# Nanobody mutations at a helical surface of an archaeal DUF2267 protein

The nanobody covered a helical surface of an archaeal DUF2267 domain-containing protein, where valine and methionine side chains lay among polar and charged residues.

Target sequence: MVSYTEKQVAMVSAVSEVLRLRKTMGAMTPEEMMRDLTKFLRYTDKEELKVLMVAAASKALSLITKTPGLRDKEVMGMIVQEMPDMISDVEANLR

Starting nanobody (VHH): QVQLQESGGGLVQAGGSLRLSCAASGRIPYILEMGWYRQAPGKERELVATIDNFGSPDYADSVRGRFTIARDNAKNTVYLQMNSLNPEDTAVYYCNAFILRPGRNEFEDYWGQGTQVTVSS

Computed backbone of the complex, before any changes:
Amino acid sequence: MVSYTEKQVAMVSAVSEVLRLRKTMGAMTPEEMMRDLTKFLRYTDKEELKVLMVAAASKALSLITKTPGLRDKEVMGMIVQEMPDMISDVEANLR
Amino acid sequence: QVQLQESGGGLVQAGGSLRLSCAASGRIPYILEMGWYRQAPGKERELVATIDNFGSPDYADSVRGRFTIARDNAKNTVYLQMNSLNPEDTAVYYCNAFILRPGRNEFEDYWGQGTQVTVSS
Repeated sequence: MVSYTEKQVAMVSAVSEVLRLRKTMGAMTPEEMMRDLTKFLRYTDKEELKVLMVAAASKALSLITKTPGLRDKEVMGMIVQEMPDMISDVEANLR
Repeated sequence: QVQLQESGGGLVQAGGSLRLSCAASGRIPYILEMGWYRQAPGKERELVATIDNFGSPDYADSVRGRFTIARDNAKNTVYLQMNSLNPEDTAVYYCNAFILRPGRNEFEDYWGQGTQVTVSS
């Protein structure tokens, strides 16, 4: 059973990795960032958490692409506000 | 439930050094950032330094080159090494951490109670 806190931590960890890649890797495309993220996801064995992590990372990439000046705290604040909707969408698709 | 506890403050002569420590304890799902702020009498609280969960630091211009921030994620602890201290550094120093609130969909800043640093000339 995956707790709500486990879902939150997995999602913010994935977003944090996106923010790290932005800071350290220079001008990576969103496609390149998502591919590197897939390697990061290998360290979790729970499929629901992987799907949630991808959803959160994709949202973060969308935010920083639309508004490149967003600071790390701003991105993370926006992500956590959207977490209930992201979790609900993922869980509805998993049935 | 989250508690931040500072230590390492005190009285030191100008030119001297101090090392501050701050440990976070309690139910801590995730810490995005830790840092140090300071407030001198009659002044607003100001940023001194921050460090993200990957060890990337950021410093106020007034302390760059003299202060070093470091973080031990295993202990949820942040350190501030303060060298070449001068009387203008006299202030109460506050530990700060930006933490995912347990059971909530929000990050929040948590603060310690402060530790006094006094630099005599």

All structures and outcomes were computed rather than measured, with each effect resting on how a structure prediction model scored the interface. Numbering is sequential along each chain.

At the start, the binder's CDR1 lay against target V12, S13, K73 and M76, while CDR2 met target S16, R20 and K23. CDR3 stretched from target Y4 and Q8 across V80 to K73. Each mutant was made from the best design so far, called the parent, and compared with it.

## D52A

D52A in CDR2 ranked lower than the parent. The aspartate had formed a salt bridge with target K23 while sitting near the like charge of target D72. Alanine could offer neither attraction nor repulsion, and the mutant could not be placed reliably. With the rest of this loop unchanged, the aspartate apparently did more good than harm.

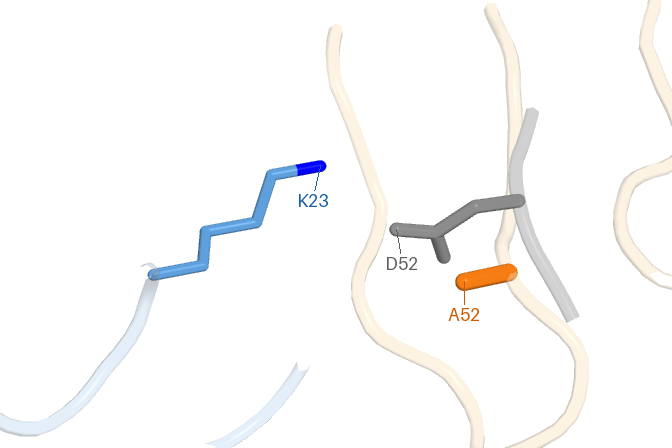
Binder D52A beside target K23, with the old side chain gray, the new one orange and the target residue blue. Here and below, any dashes link polar atoms that lie close in one sampled model; the text follows the consensus of the predictions, so the two can differ.

## P29E and L32M

Together, P29E and L32M in CDR1 were predicted to impair binding. P29 had only grazed target T5 and V9, whereas L32 had packed against target K73 and M76. No dependable complex emerged, and the effects of the added charge and the more flexible methionine could not be separated.

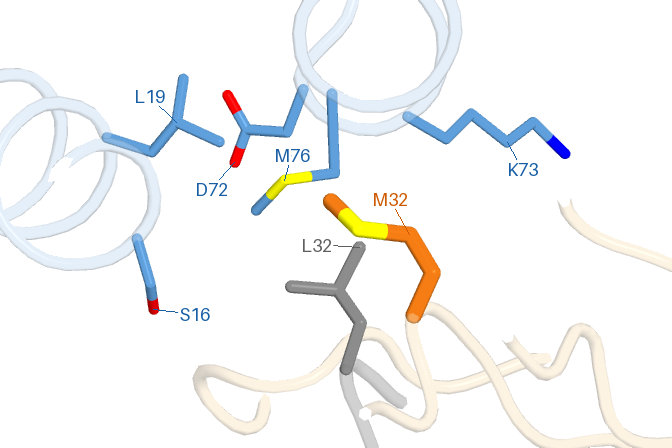
Binder L32M with target S16, L19, D72, K73 and M76.

## N105S

The CDR3 mutant N105S was inferior by the score. Asparagine had hydrogen-bonded to target Y4 and Q8 and rested against Y4 and P84. Serine may have been too short to span these partners, although the mutant's position on the target was uncertain.

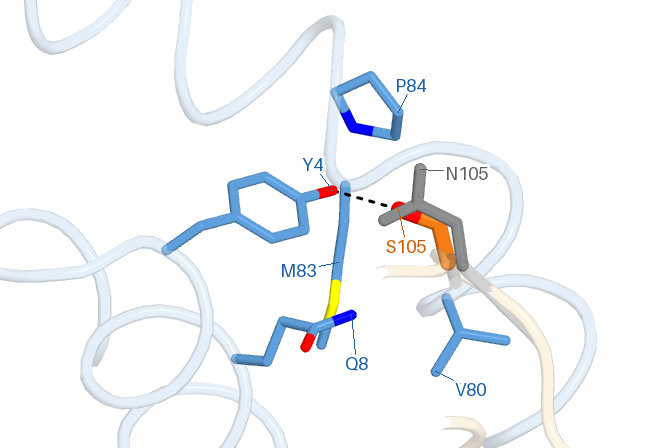
Binder N105S with target Y4, Q8, V80, M83 and P84.

## L32Y

With L32Y in CDR1, the modelled interface improved greatly. Leucine had packed against target K73 and M76. Tyrosine kept M76, lay against target D72 and hydrogen-bonded to it. A ring tipped with a hydroxyl probably suited this boundary between nonpolar and acidic surface. Although binder Y30 lost its hydrogen bond to target S16 and binder F54 its packing there, this mutant became the parent.

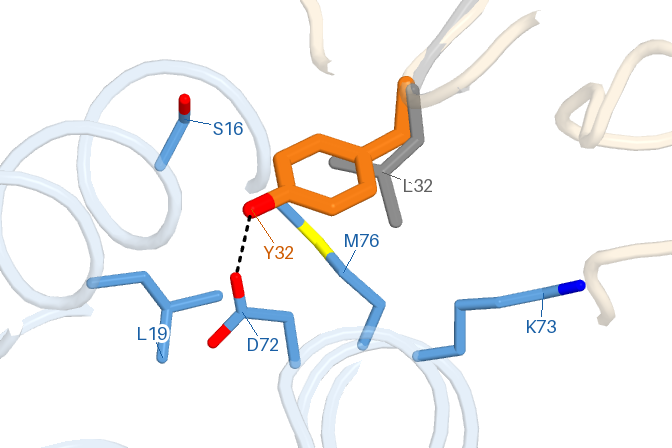
Binder L32Y with target S16, L19, D72, K73 and M76.

## F107I

F107I in CDR3 made the nanobody less likely to bind, by the model. Phenylalanine had covered target V12, M76 and V80, but the smaller isoleucine no longer reached V12. Binder P29, F54 and F98 gained packing against target T5, S16 and M76, respectively, which apparently did not compensate in this parent.

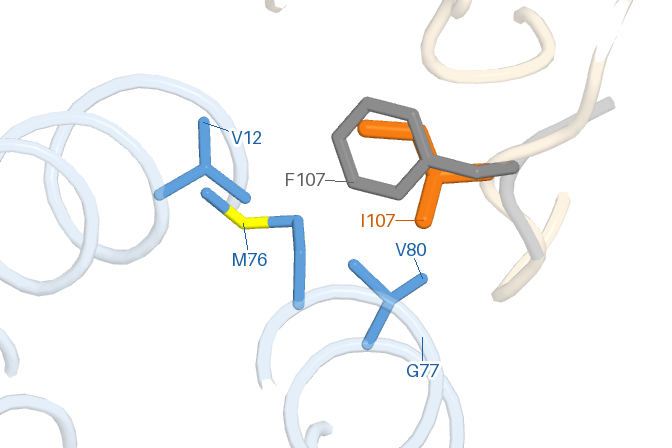
Binder F107I with target V12, M76, G77 and V80.

## F107T

F107T ranked far lower than the parent. The model found no convincing placement once threonine replaced the ring that had covered target V12, M76 and V80. A small, partly polar side chain was probably a poor match for this hydrophobic patch.

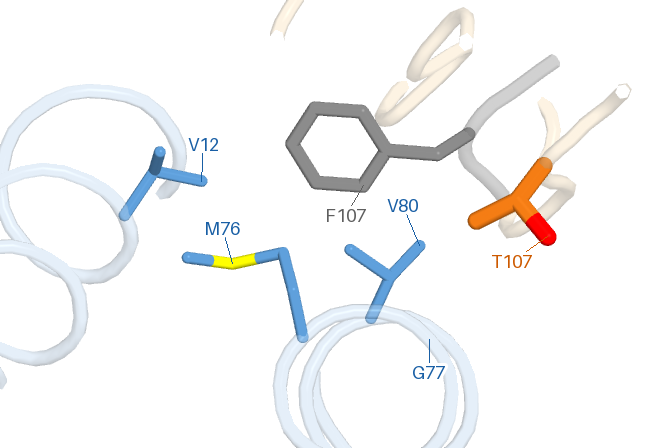
Binder F107T with target V12, M76, G77 and V80.

## F54Y, S56A and F107I

The combination of F54Y, S56A and F107I ranked about level with the parent, which was retained. F54 had packed against target R20 and K23, whereas Y54 lay against S16 and R20 and hydrogen-bonded to the side chain and backbone of target E17. A56 gave up serine's faint contact with target K23, and I107 again missed target V12. Since F107I alone had ranked lower, the CDR2 pair seemed to offset its cost, perhaps through the new hydrogen bonds.

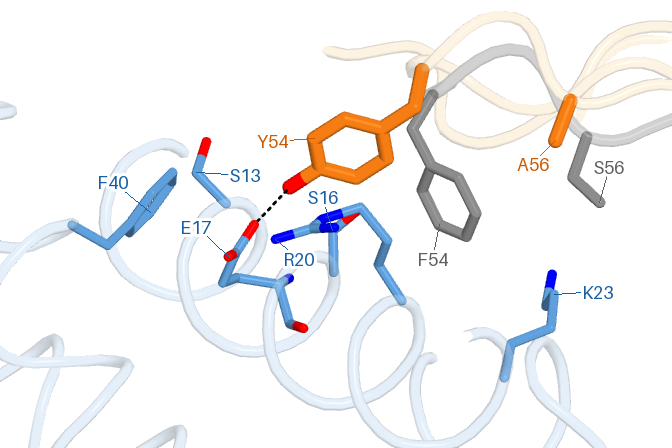
Binder F54Y and S56A with target residues including S16, E17, R20 and K23.

## E33Q

E33Q in CDR1 was predicted to impair binding severely. Glutamate had formed a salt bridge with target K73, but glutamine hardly reached that lysine, and the nanobody shifted on the target. Because the two side chains are similar in size, the result pointed to the negative charge as the important feature.

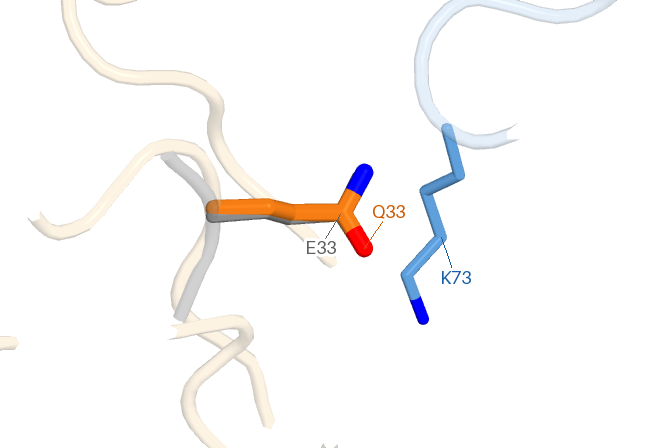
Binder E33Q with target K73.

## D52A and F54P

The mutant carrying D52A and F54P was superior by the score and became the parent. A52 made no lasting target contact, giving up both the salt bridge to K23 and the closeness to acidic D72. P54 packed against target S16 and R20, where phenylalanine had met R20 and K23. Between them, binder N53 exchanged its hydrogen bond to target S16 for one involving the backbone.

D52A alone had ranked lower in the starting design, so its effect probably depended on its surroundings. Proline restricts the backbone and may have settled the loop, but it was not tested alone, and Y32 had also arrived in the meantime.

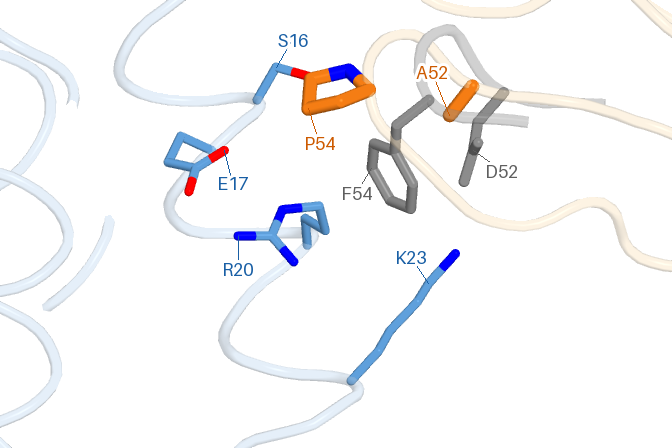
Binder F54P and D52A with target S16, E17, R20 and K23.

## Y30W and P54Y

After Y30W and P54Y, the modelled interface deteriorated. Y30 had packed against target V9, V12 and S13; tryptophan covered V9, V12, S16 and M76 and hydrogen-bonded to S13. Y54 kept target R20, traded S16 for L19 and hydrogen-bonded to target D72. Meanwhile, binder Y32 lost its own bond to D72 and its packing against S16. The larger rings may have gained their contacts at the expense of a well-placed neighbour.

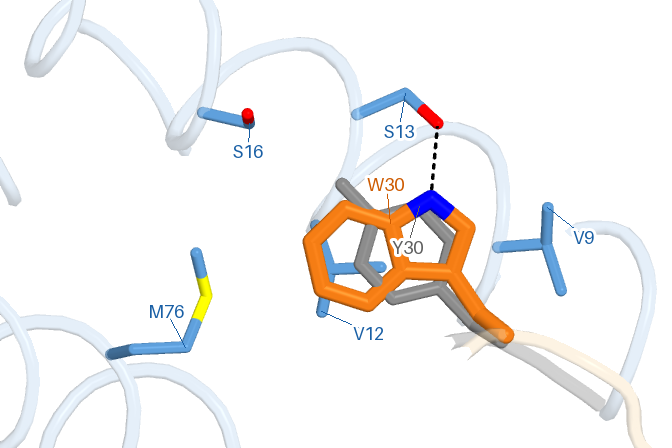
Binder Y30W with target V9, V12, S13, S16 and M76.

## Y30W, P54Y and F107I

Combining Y30W, P54Y and F107I left the nanobody far less likely to bind, by the model. There was no trustworthy arrangement from which to read new contacts. Only F107I distinguished this mutant from the previous one, suggesting that losing the ring over target V12, M76 and V80 was costly alongside W30 and Y54.

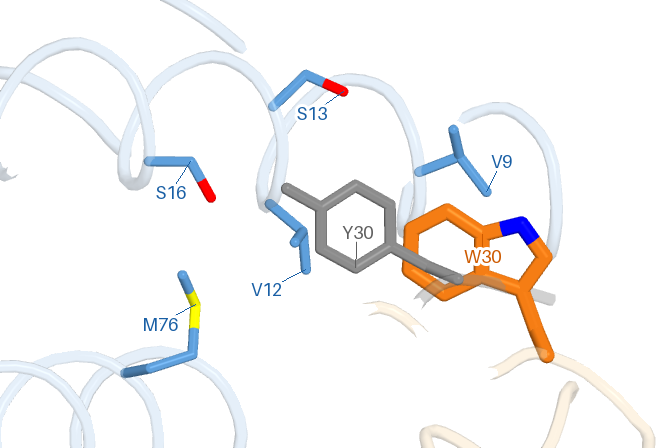
Binder Y30W with target V9, V12, S13, S16 and M76.

## P29Y and L100N

P29Y with L100N ranked far lower. P29 had brushed target T5 and V9, and L100 in CDR3 had packed against target Q8. Extra bulk at 29 or the loss of nonpolar packing at 100 could have been responsible, but the predicted complex was too uncertain to tell.

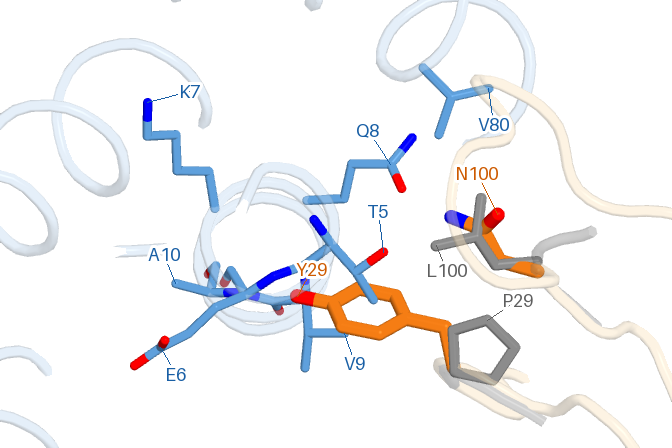
Binder P29Y and L100N, overlaid on the parent's pose, with target residues including T5, Q8, V9 and V80.

## P54L, F98V and D109E

The triple mutant P54L, F98V and D109E was markedly inferior by the score and had no well-defined placement. P54 had rested against target S16 and R20, while F98 had packed against target K73 and D109 had formed a salt bridge to it. Shrinking one partner of that lysine and lengthening another may have spoiled the fit despite preserving the charge, though no mutation was isolated.

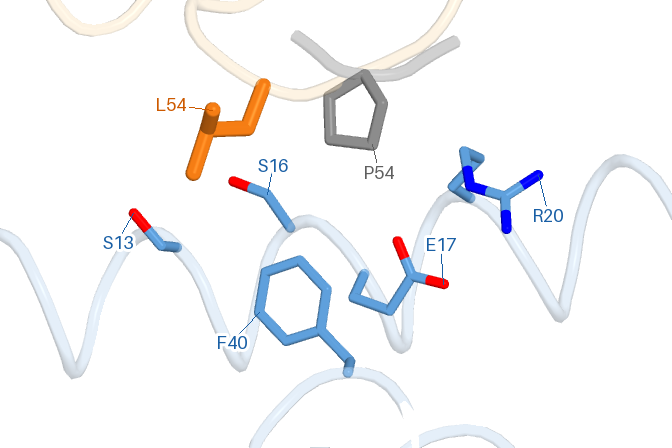
Binder P54L with target S13, S16, E17, R20 and F40.

## P29Y and P54S

P29Y and P54S together were predicted to impair binding strongly. Unlike the lightly touching proline, Y29 packed against target T5 and V9 and hydrogen-bonded to the T5 backbone. S54 kept target R20 but lost S16. Binder Y30 also lost its packing against target V9 and S13, and binder Y32 its bond to target D72. These losses plausibly outweighed the gains, although either mutation could have caused them.

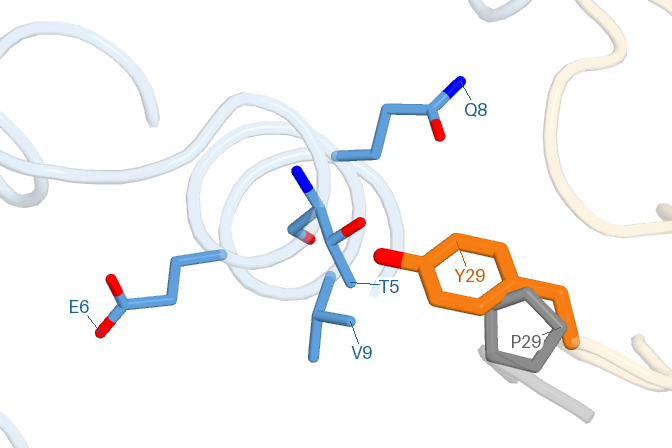
Binder P29Y with target T5, E6, Q8 and V9.

## P29A, P54Y and F107I

With P29A, P54Y and F107I, the mutant ranked higher and became the parent. A29, like proline, only skimmed target T5 and V9. Y54 packed against target R20 and K23 in place of S16 and R20, and I107 held target M76 and V80 without V12. Binder F98 gained packing against target M76 and binder G103 a backbone hydrogen bond to target Q8. Binder Y30 and N105 lost packing against target V9 and Y4, respectively.

P54Y and F107I had ranked far lower when accompanied by Y30W instead of P29A, so their value seemed to depend on CDR1. The contacts of A29 itself did not explain the gain.

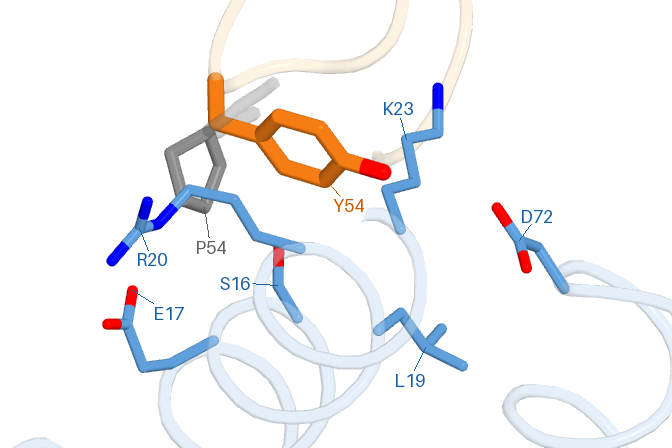
Binder P54Y with target residues including S16, R20, K23 and D72.

## F98Y, R101T and N105I

The CDR3 mutations F98Y, R101T and N105I made binding much less likely, by the model, and left the nanobody's placement unresolved. F98 had packed against target K73 and M76, R101 had grazed target Q8, and N105 had hydrogen-bonded to target Y4 while touching P84. An isoleucine side chain cannot form that bond, which offered one possible explanation.

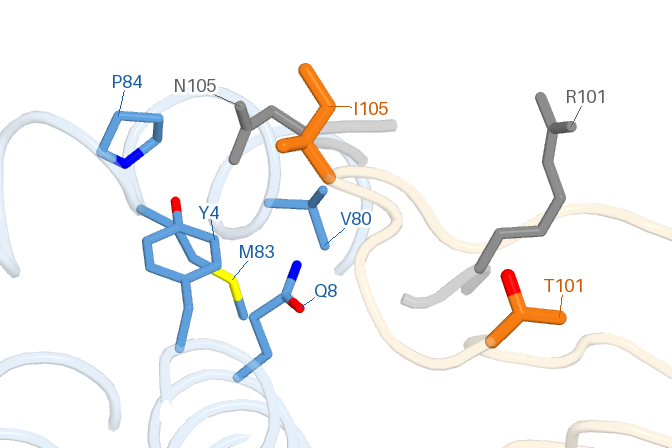
Binder N105I and R101T with target Y4, Q8, V80, M83 and P84.

## Y54L and N105L

With Y54L and N105L, the modelled interface deteriorated sharply. L54 packed against target S16, E17 and R20 but gave up K23, and binder N53 lost its hydrogen bond to S16. L105 kept target P84 without the bond to Y4. New packing between binder L100 and target V80 apparently could not make up for these losses, though the share of each mutation remained unknown.

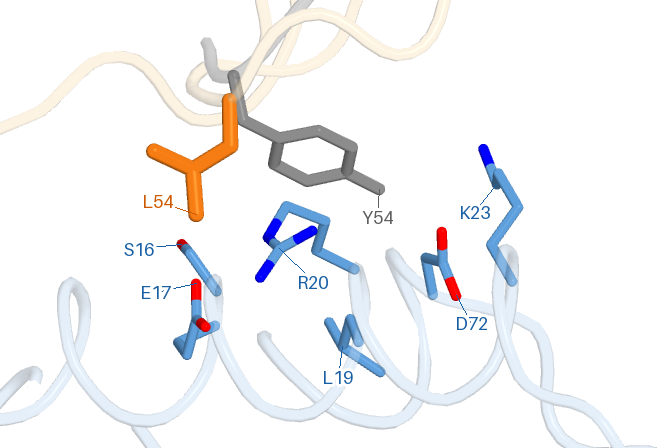
Binder Y54L with target residues including S16, E17, R20 and K23.

## The resulting design and the target's preferences

The best design came from the P29A, P54Y and F107I mutant. Relative to the start, it carried P29A, L32Y, D52A, F54Y and F107I and ranked far higher, with a confidently predicted interface.

Final sequence: QVQLQESGGGLVQAGGSLRLSCAASGRIAYIYEMGWYRQAPGKERELVATIANYGSPDYADSVRGRFTIARDNAKNTVYLQMNSLNPEDTAVYYCNAFILRPGRNEIEDYWGQGTQVTVSS

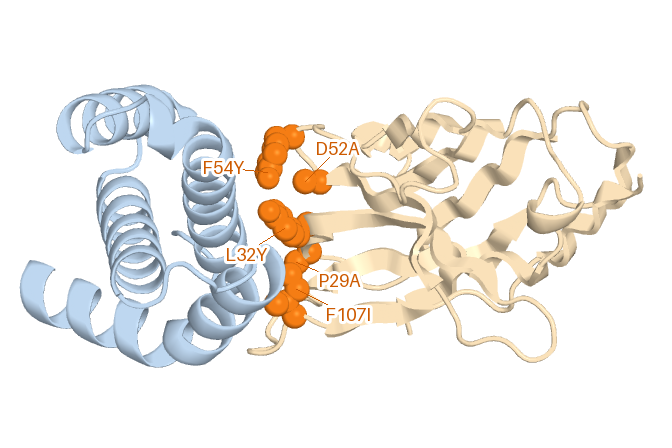
The whole final complex, with the target pale blue, the binder pale orange and side chains that differ from the start as orange spheres.

The predictions most clearly favored a tyrosine at binder position 32, packed among target S16, L19, D72 and M76 and hydrogen-bonded to D72, and a negative charge at 33, paired with target K73. Binder F98 and D109 completed the surroundings of that lysine, although neither was varied alone. At binder 105 they favored asparagine, which bonded to target Y4 and packed against P84; every mutant that replaced it ranked lower.

Target M76 and V80 appeared to need a sizeable hydrophobic partner at binder 107, either phenylalanine or, only in some combinations, isoleucine. Binder 54 accommodated phenylalanine, proline or tyrosine against target R20, depending on its neighbours, and the aspartate at 52 became dispensable only alongside other changes.

The predictions argued against neutralizing binder E33, placing a small polar residue at 107 or removing the amide at 105. Larger rings at 29 and 30, tested only in combinations, were also disfavored. Where they added contacts, the hydrogen bond from binder Y32 to target D72 was lost, and the predictions favored designs that kept it.